Mutations in a nanobody designed against a NIPSNAP protein

Target, a NIPSNAP protein from Hyphomicrobiales: MIVEIRTYTFRSGTMAQYLAAFHRIGFALQKKHLGQCLGFLTSETGPIEQVVQIFGYESWEDRDHRRAALYADASFKAMSEELHPLIQSKDSQIFRSVPFAAP

Starting binder, a nanobody numbered sequentially along its chain: EVKLVESGGGLVQPGGSLRLSCAASGFTFRAYSMGWYRQTPGKQRDLVADISTAGYPKYGDSVKGRFTISRDNTKNTVYLQMNSLKPEDTAVYYCARLDDDFPDYPEYWGQGTQVTVSS

In silico complex, binder last:
């Protein structure tokens, strides 16, 4: 299993709008294509205006197919394009699960 | 820091071939789709080709059948093989890291490499 940690940094004052869009429709659409995330977090200390999303995939191929399906979903794509101006930067880092620590 | 460095541009006669390379560093290359864009003076950058993380290519209509995009995840490099070049292919070619959330708004670009097709 591989794990992807995606960190989104928002322009000042815009994180709440992003979260509202995800609460309304984006989370359900994301779950439909990617499955239940391992975490969907906001910053508590350190840099503010950050969201961290954590996903598990069976393989690199599984990730590629599921993310392609997500962006083929017109409702999710339209939402993402409207939210683009809110995001200052994003980063993605991929890890491999350590077998003895897996659930 | 994200860094993209293009190479392989130059002057070539119509019907000739060139191979562009883009060396990437500062990010997990395998996690991102990559693209080649081109720009002529006074125009916006146009998508030439992109390649998904799984290696699935897409091409603009004007280059389909003549250009081939590929990637080597062990070398963190994306390539553009350009065959049967025409004068209208003359442009600055840019490598870009595609934003999988916002594929129409690439954030990171290389410096560009000039391709000139003339007799």
């Amino acid at each position: 299993m591989i794990v992807e940690i995606r960190t989104y940094t928002f322009r000042s004052g815009t994180m709440a709008q992003y979260l509202a869009a995800f609460h309304r429709i984006g989370f359900a659409l994301q779950k439909k294509h990617l499955g239940q995330c391992l975490g969907f977090l906001t910053s508590e200390t350190g840099p503010i205006e950050q969201v961290v999303q954590i996903f598990g995939y069976e393989s690199w191929e599984d990730r590629d197919h599921r993310r392609a399906a997500l962006y083929a979903d017109a409702s999710f794509k339209a939402m993402s394009e409207e939210l683009h101006p809110l995001i200052q930067s994003k980063d993605s880092q991929i890890f491999r699960s350590v077998p003895f620590a897996a659930p | 820091e994200v860094k993209l460095v293009e190479s392989g541009g130059g002057l070539v006669q119509p019907g000739g071939s060139l191979r562009l390379s883009c060396a990437a560093s500062g990010f997990t290359f395998r996690a991102y789709s990559m693209g080649w864009y081109r720009q002529t003076p006074g125009k916006q950058r146009d998508l030439v080709a992109d390649i998904s993380t799984a290696g699935y290519p897409k091409y603009g209509d004007s280059v389909k059948g003549r250009f081939t995009i590929s990637r080597d995840n062990t070398k963190n490099t994306v390539y553009l093989q350009m065959n049967s070049l025409k004068p209208e292919d003359t442009a600055v070619y840019y490598c870009a890291r595609l934003d999988d959330d916002f594929p129409d708004y690439p954030e990171y670009w290389g410096q560009g490499t000039q391709v000139t097709v003339s007799s």

None of these binders has been made or assayed; all structures and binding outcomes are computed predictions.

Variant 1. What effect do p.Ala31Ile and p.Ser52Leu have on the binder's affinity for the target? Prediction: Affinity increases greatly. The starting binder has no reliable placement on the target. Now Ile31, in its CDR1 loop, rests against target Trp60, and Leu52, in CDR2, lies against target Asp64, Ala68 and Tyr71. Larger nonpolar side chains plausibly give the binder a foothold on this helical surface, though neither mutation can be credited alone. This variant becomes the running best.

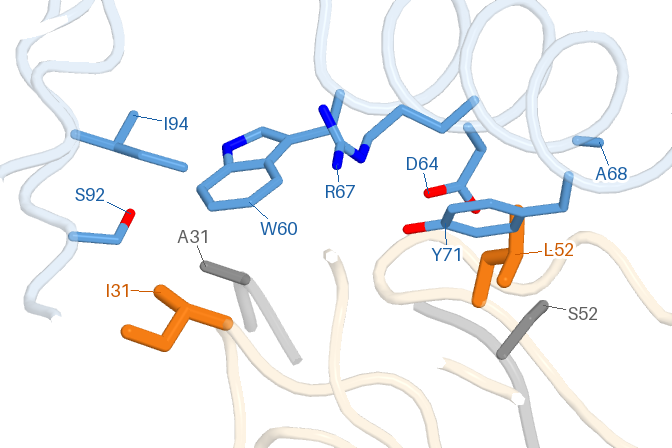
Binder mutations p.Ala31Ile and p.Ser52Leu, with old side chains gray, new ones orange and target residues, including Trp60, Asp64, Ala68 and Tyr71, blue. Only one of the repeated predictions is pictured each time, with dashes for its possible hydrogen bonds; the discussion ignores those that don't recur across predictions.

Variant 2. Which binds the target more tightly, the p.Tyr105Asn variant or the running best? Prediction: The running best does. Binder Tyr105, in CDR3, leans on target Glu81 and His84, whereas asparagine makes no lasting contact, probably because it lacks the ring's reach and breadth. Binder Leu52 also leaves target Ala68 and Tyr71, and new salt bridges to target Arg67 do not appear to compensate.

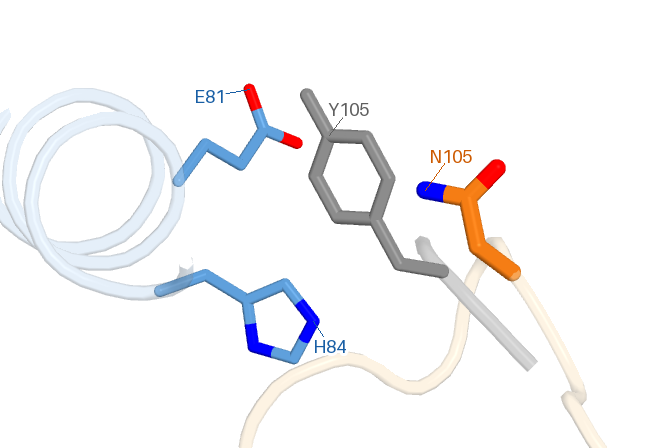
Mutation p.Tyr105Asn beside target Glu81 and His84.

Variant 3. Are p.Leu52Ser and p.Tyr105Ile together positive, negative or null for affinity? Prediction: Negative, most likely. Binder Ser52 hydrogen-bonds to target Asp64 but gives up leucine's contacts with Ala68 and Tyr71. Binder Ile105 only grazes target His84 and misses Glu81. Both positions cover less of the target, which may outweigh the new hydrogen bond.

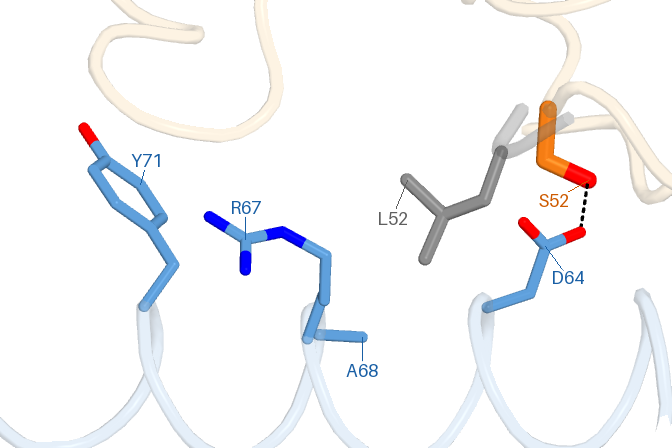
Mutation p.Leu52Ser beside target Asp64, Arg67, Ala68 and Tyr71.

Variant 4. How do p.Leu52Tyr and p.Asp99Glu affect affinity? Prediction: Affinity decreases sharply. In the running best, Leu52 sits on the target helix and Asp99 forms a salt bridge with target Lys90. The variant cannot be placed with confidence. Tyrosine may be too bulky, or glutamate too long despite keeping the charge, but there are no dependable contacts to decide between these explanations.

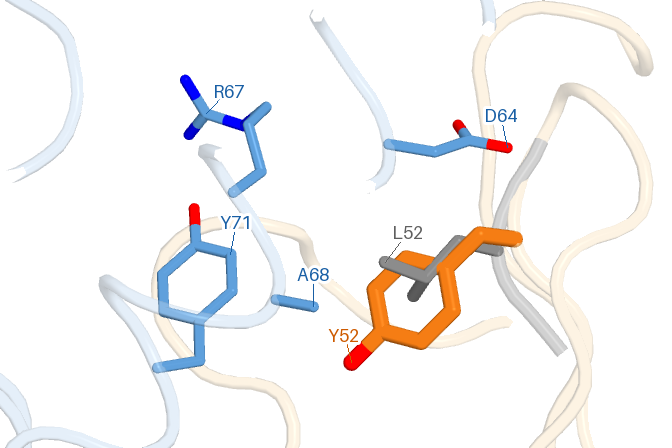
Mutation p.Leu52Tyr with target Asp64, Arg67, Ala68 and Tyr71.

Variant 5. Which binds more tightly, the variant with p.Ala54Ser and p.Phe102Ile or the running best? Prediction: The running best, by a wide margin. Binder Ser54 still touches target Asp64 but loses alanine's contacts with Trp60 and Glu81 and the backbone hydrogen bond to Asp64. Binder Ile102 keeps target Ser80 and His84 but trades Leu83 and Ile87 for Glu81. The binder shifts, and its Leu52 comes off the helix. Lost nonpolar contact in both loops is a likely cause.

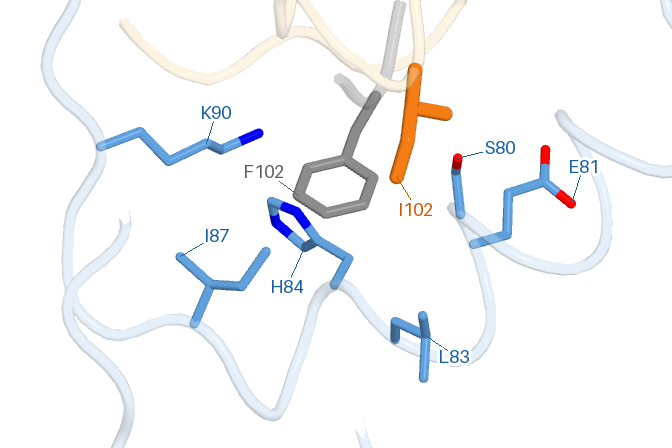
Mutation p.Phe102Ile near target Ser80, Glu81, Leu83, His84 and Ile87.

Variant 6. Is p.Lys58Arg positive, negative or null for affinity? Prediction: Positive, most likely. Binder Lys58 has no stable partner on the target, whereas Arg58 lies against target Tyr71. The charge is unchanged, so the gain probably comes from arginine's flat guanidinium group, which suits an aromatic ring. Binder Tyr105 also reaches target Ser80, although the salt bridge from binder Asp100 to target Arg6 is lost. The mutation joins the running best.

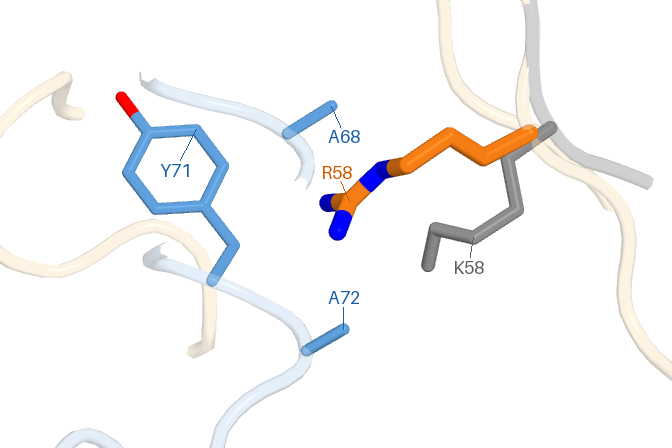
Mutation p.Lys58Arg beside target Ala68, Tyr71 and Ala72.

Variant 7. What do p.Leu52Arg and p.Asp99Gln do to affinity? Prediction: Affinity decreases greatly. No trustworthy binding arrangement emerges, so any explanation rests on the old contacts. Arginine puts a long, charged side chain where binder Leu52 meets target Ala68 and Tyr71, and glutamine removes the charge that pairs with target Lys90. Either could be damaging.

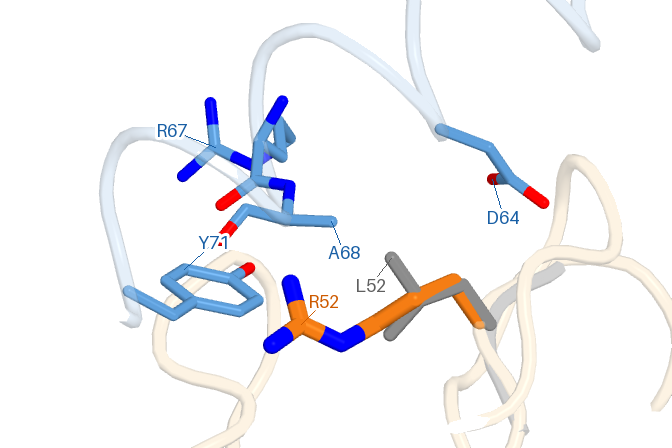
Mutation p.Leu52Arg, overlaid on the earlier design's pose, with target Asp64, Arg67, Ala68 and Tyr71.

Variant 8. Which holds the target more tightly, the variant with p.Arg58Met and p.Pro103Leu or the running best? Prediction: The running best, by far. Binder Met58 loses arginine's contact with target Tyr71 and merely brushes Ala68. Binder Pro103 fits against both target Tyr71 and Phe76, while leucine keeps only Tyr71. These aromatic residues seem to need a matching shape, which a hydrophobic side chain does not guarantee.

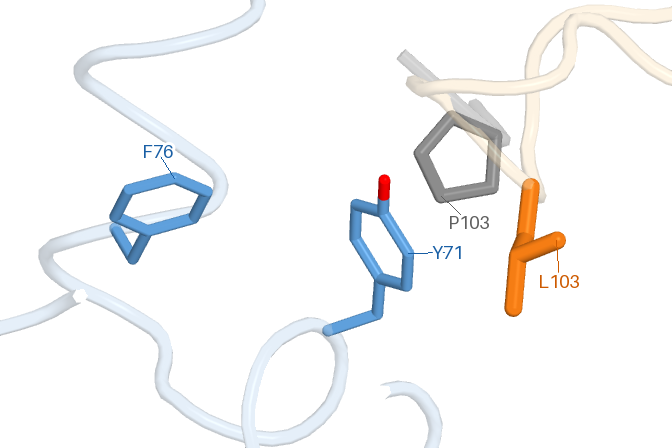
Mutation p.Pro103Leu beside target Tyr71 and Phe76.

Variant 9. Is the combination of p.Phe102Asp and p.Tyr105Thr positive, negative or null for affinity? Prediction: Strongly negative, most likely. In the running best, the two rings together cover target Ser80, Glu81, Leu83, His84 and Ile87. Without them, the binder finds no convincing placement. Both replacements are smaller, and aspartate would bring a negative charge to a partly nonpolar patch near target Glu81.

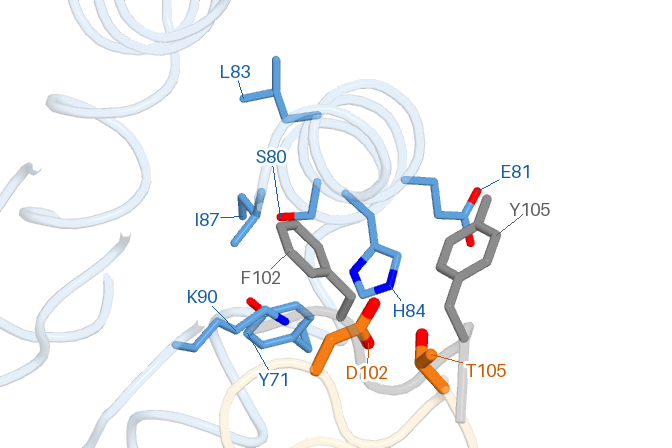
Mutations p.Phe102Asp and p.Tyr105Thr near target Ser80, Glu81, Leu83, His84 and Ile87.

Variant 10. How does affinity respond to p.Phe102Asn with p.Tyr105Thr? Prediction: It falls steeply. Binder Asn102 only skims target Glu81, and binder Thr105 has no persistent contact. Binder Leu52 and Arg58 also lose target Tyr71. Because asparagine is neutral, charge alone is unlikely to explain the previous result; the missing rings are the common factor.

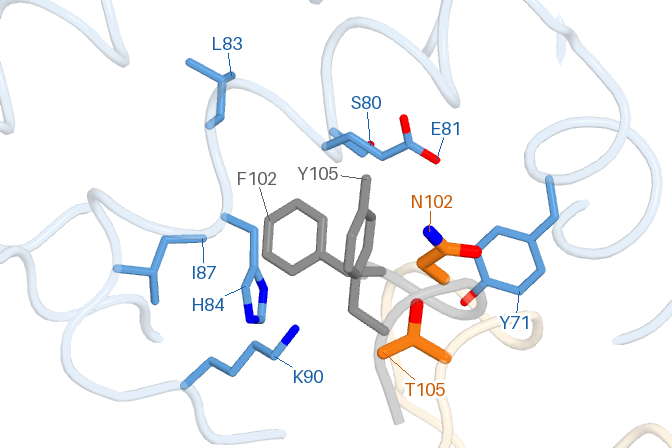
Mutations p.Phe102Asn and p.Tyr105Thr near target Tyr71, Ser80, Glu81, Leu83 and His84.

Variant 11. Which binds more tightly, the variant with p.Arg58Lys and p.Tyr105Pro or the running best? Prediction: The running best, by a large margin. Returning to lysine gives up target Tyr71, undoing the gain of variant 6. Proline loses tyrosine's contacts with target Ser80, Glu81 and His84, and its constrained backbone may reshape CDR3, since binder Pro103 also leaves target Phe76.

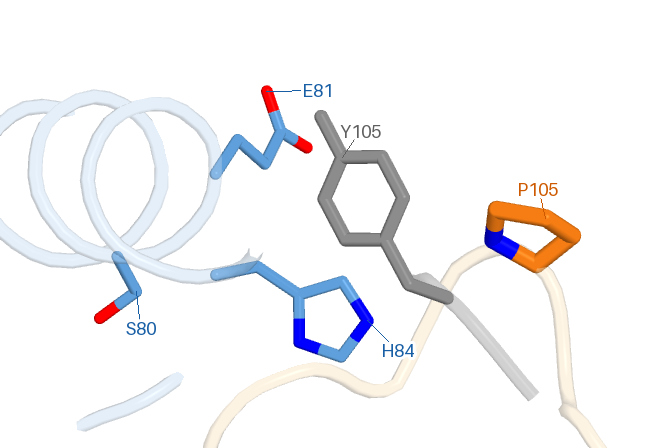
Mutation p.Tyr105Pro beside target Ser80, Glu81 and His84.

Variant 12. Do p.Ala54Asn and p.Phe102Thr rate as positive, negative or null for affinity? Prediction: Strongly negative, most likely. The variant's position on the target is uncertain. Asparagine may crowd the spot where binder Ala54 nestles against target Trp60, Glu61 and Asp64, while threonine is probably too small to span phenylalanine's patch. Their shares of the loss cannot be separated.

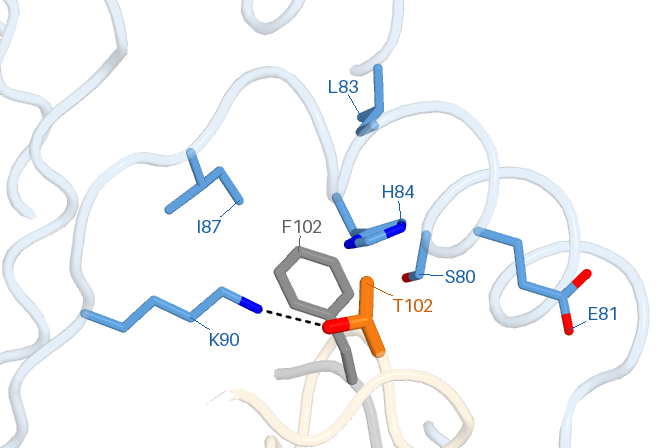
Mutation p.Phe102Thr near target Ser80, Leu83, His84 and Ile87.

Variant 13. What is the effect of p.Thr53Asn and p.Tyr56Arg on affinity? Prediction: Affinity decreases greatly. In the running best, Thr53 touches target Trp60, binder Tyr56 lies along target Asp64, His65 and Ala68, and both hydrogen-bond to Asp64. Their replacements make only glancing contacts, and binder Leu52 and Ala54 lose some of theirs too. CDR2 seems to fit as a unit, and a positive charge near target Asp64 does not rescue it.

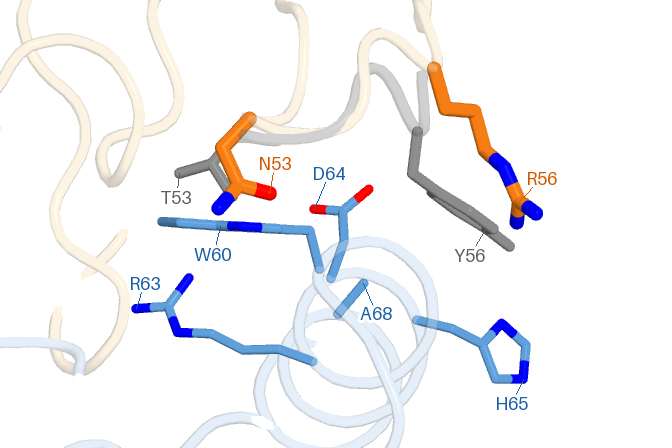
Mutations p.Thr53Asn and p.Tyr56Arg with target Trp60, Arg63, Asp64, His65 and Ala68.

Variant 14. Which is the tighter binder, the variant with p.Leu52Pro and p.Phe102Tyr or the running best? Prediction: The running best, by far. The variant yields no dependable complex to inspect. Proline may distort the CDR2 backbone that grips target Asp64, and tyrosine adds a polar hydroxyl to a ring that otherwise meets nonpolar target Leu83 and Ile87.

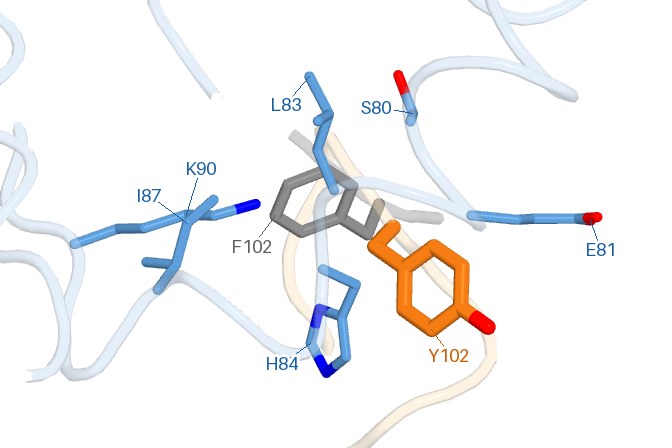
Mutation p.Phe102Tyr near target Ser80, Leu83, His84 and Ile87.

Variant 15. Are p.Asp104Glu and p.Pro106Val together positive, negative or null for affinity? Prediction: Positive, most likely. Binder position 104 exchanges a salt bridge with target Lys77 for a hydrogen bond to target Ser80. Neither proline nor valine at binder position 106 steadily touches the target. Elsewhere, binder Phe102 gains target Phe76, binder Thr53 hydrogen-bonds to target Arg63, and binder Asp100 regains target Arg6, while binder Tyr105 loses target Glu81. The loop may settle better, through either mutation or both. Both enter the running best.

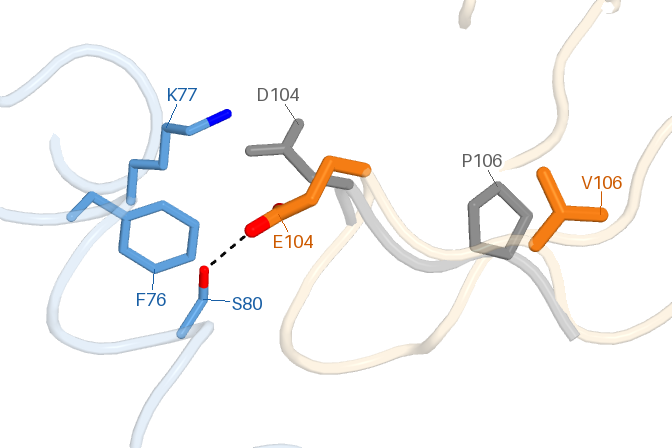
Mutations p.Asp104Glu and p.Pro106Val with target Phe76, Lys77 and Ser80.

Variant 16. How do p.Gly55Gln and p.Phe102Tyr change affinity? Prediction: Affinity drops sharply. Binder Gln55 hydrogen-bonds to target Asp64 in place of glycine's backbone bond, but binder Leu52 loses target Asp64 and Ala68. Binder Tyr102 keeps target Ser80 and His84 while leaving Phe76 and Leu83 for Glu81. The hydroxyl may steer the ring away from nonpolar neighbours, and a side chain at position 55 may strain CDR2.

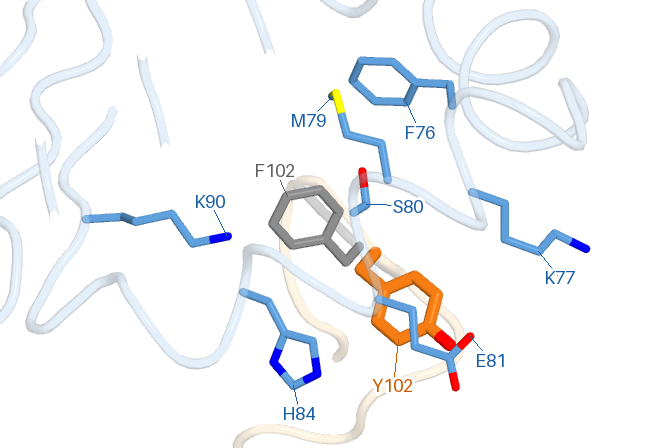
Mutation p.Phe102Tyr near target Phe76, Ser80, Glu81 and His84.

Variant 17. Which binds more tightly, the p.Phe102Arg variant or the running best? Prediction: The running best, by a wide margin. Binder Arg102 forms a salt bridge with target Glu81 and still meets His84, but abandons Phe76, Ser80 and Leu83. Binder Leu52 also slips off target Ala68 and Tyr71. This single mutation isolates position 102 and suggests that the ring's nonpolar fit is worth much more than the new charge pair.

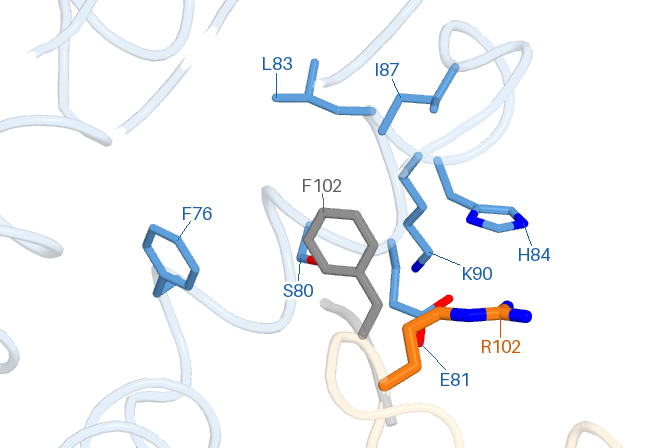
Mutation p.Phe102Arg near target Phe76, Ser80, Glu81, Leu83 and His84.

Variant 18. Is p.Leu52His positive, negative or null for affinity? Prediction: Strongly negative, most likely. Histidine touches target Asp64, Ala68 and Tyr71 just as leucine does, so its own contacts do not explain the result. Nearby, binder Thr53 loses its hydrogen bond to target Arg63 and its backbone bond to Asp64, and binder Ala54 leaves target Trp60. The rigid, polar ring may unseat its neighbours.

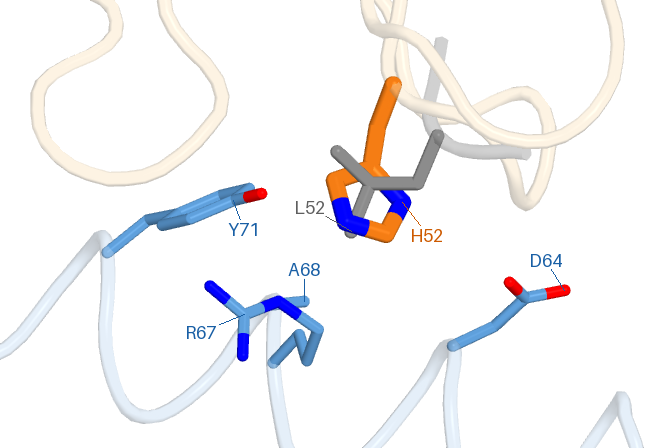
Mutation p.Leu52His beside target Asp64, Arg67, Ala68 and Tyr71.

Variant 19. What effect does p.Asp100Tyr have on affinity? Prediction: Affinity decreases. Binder Asp100 sits near the like charge of target Glu4, but has a salt bridge with target Arg6 and a backbone hydrogen bond to target Arg67. Tyrosine removes the repulsion, hydrogen-bonds to target Glu4, Arg63 and Ser92, and rests against Arg6 and Ser92. The lost salt bridge and backbone bond may matter more than these additions.

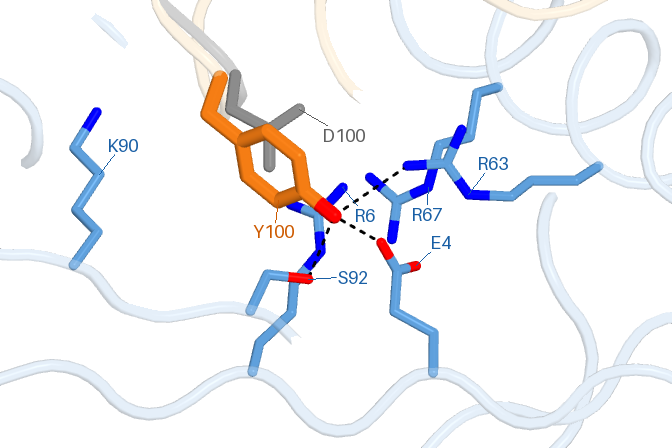
Mutation p.Asp100Tyr among target Glu4, Arg6, Arg63, Arg67 and Ser92.

The best design overall is variant 15, which carries p.Ala31Ile, p.Ser52Leu, p.Lys58Arg, p.Asp104Glu and p.Pro106Val. Its interface is modelled with confidence, and it is predicted to bind far better than the starting nanobody.

Its sequence: EVKLVESGGGLVQPGGSLRLSCAASGFTFRIYSMGWYRQTPGKQRDLVADILTAGYPRYGDSVKGRFTISRDNTKNTVYLQMNSLKPEDTAVYYCARLDDDFPEYVEYWGQGTQVTVSS

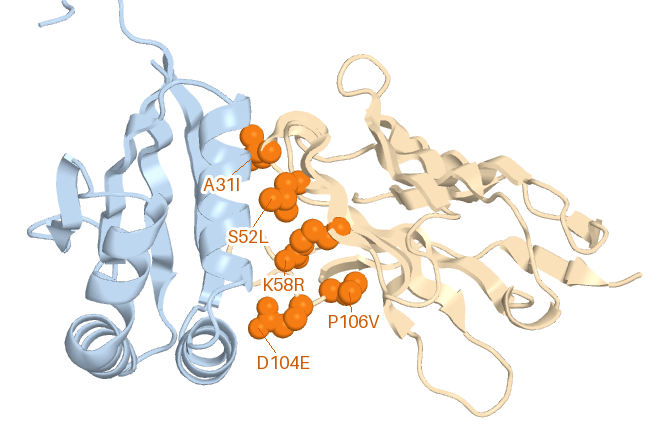
The whole final complex, with the target pale blue, the binder pale orange and side chains that differ from the start as orange spheres.

Along the target helix from Trp60 to Tyr71, the predictions favor a close fit. That means nonpolar leucine at binder position 52, arginine at 58 against target Tyr71, and isoleucine at 31 against target Trp60, although the last is never changed alone. Binder Thr53, Ala54, Gly55 and Tyr56 all make backbone hydrogen bonds to target Asp64, and small residues at 54 and 55 probably help preserve that arrangement.

From target Phe76 to His84, the predictions favor rings: binder Phe102 above all, with Tyr105 against target Ser80 and His84, and Pro103 against target Tyr71 and Phe76. Binder Glu104 and Val106 are favored as a pair. Facing the target's strands, the best design keeps acidic Asp99, Asp100 and Asp101 opposite target Arg6 and Lys90.

The predictions argue against polar, charged, aromatic or proline replacements for binder Leu52, against replacing Phe102 or Tyr105, and against exchanging Asp100 for tyrosine. A new hydrogen bond or salt bridge is not expected to pay off when it costs the snug fit of binder Leu52 or Phe102.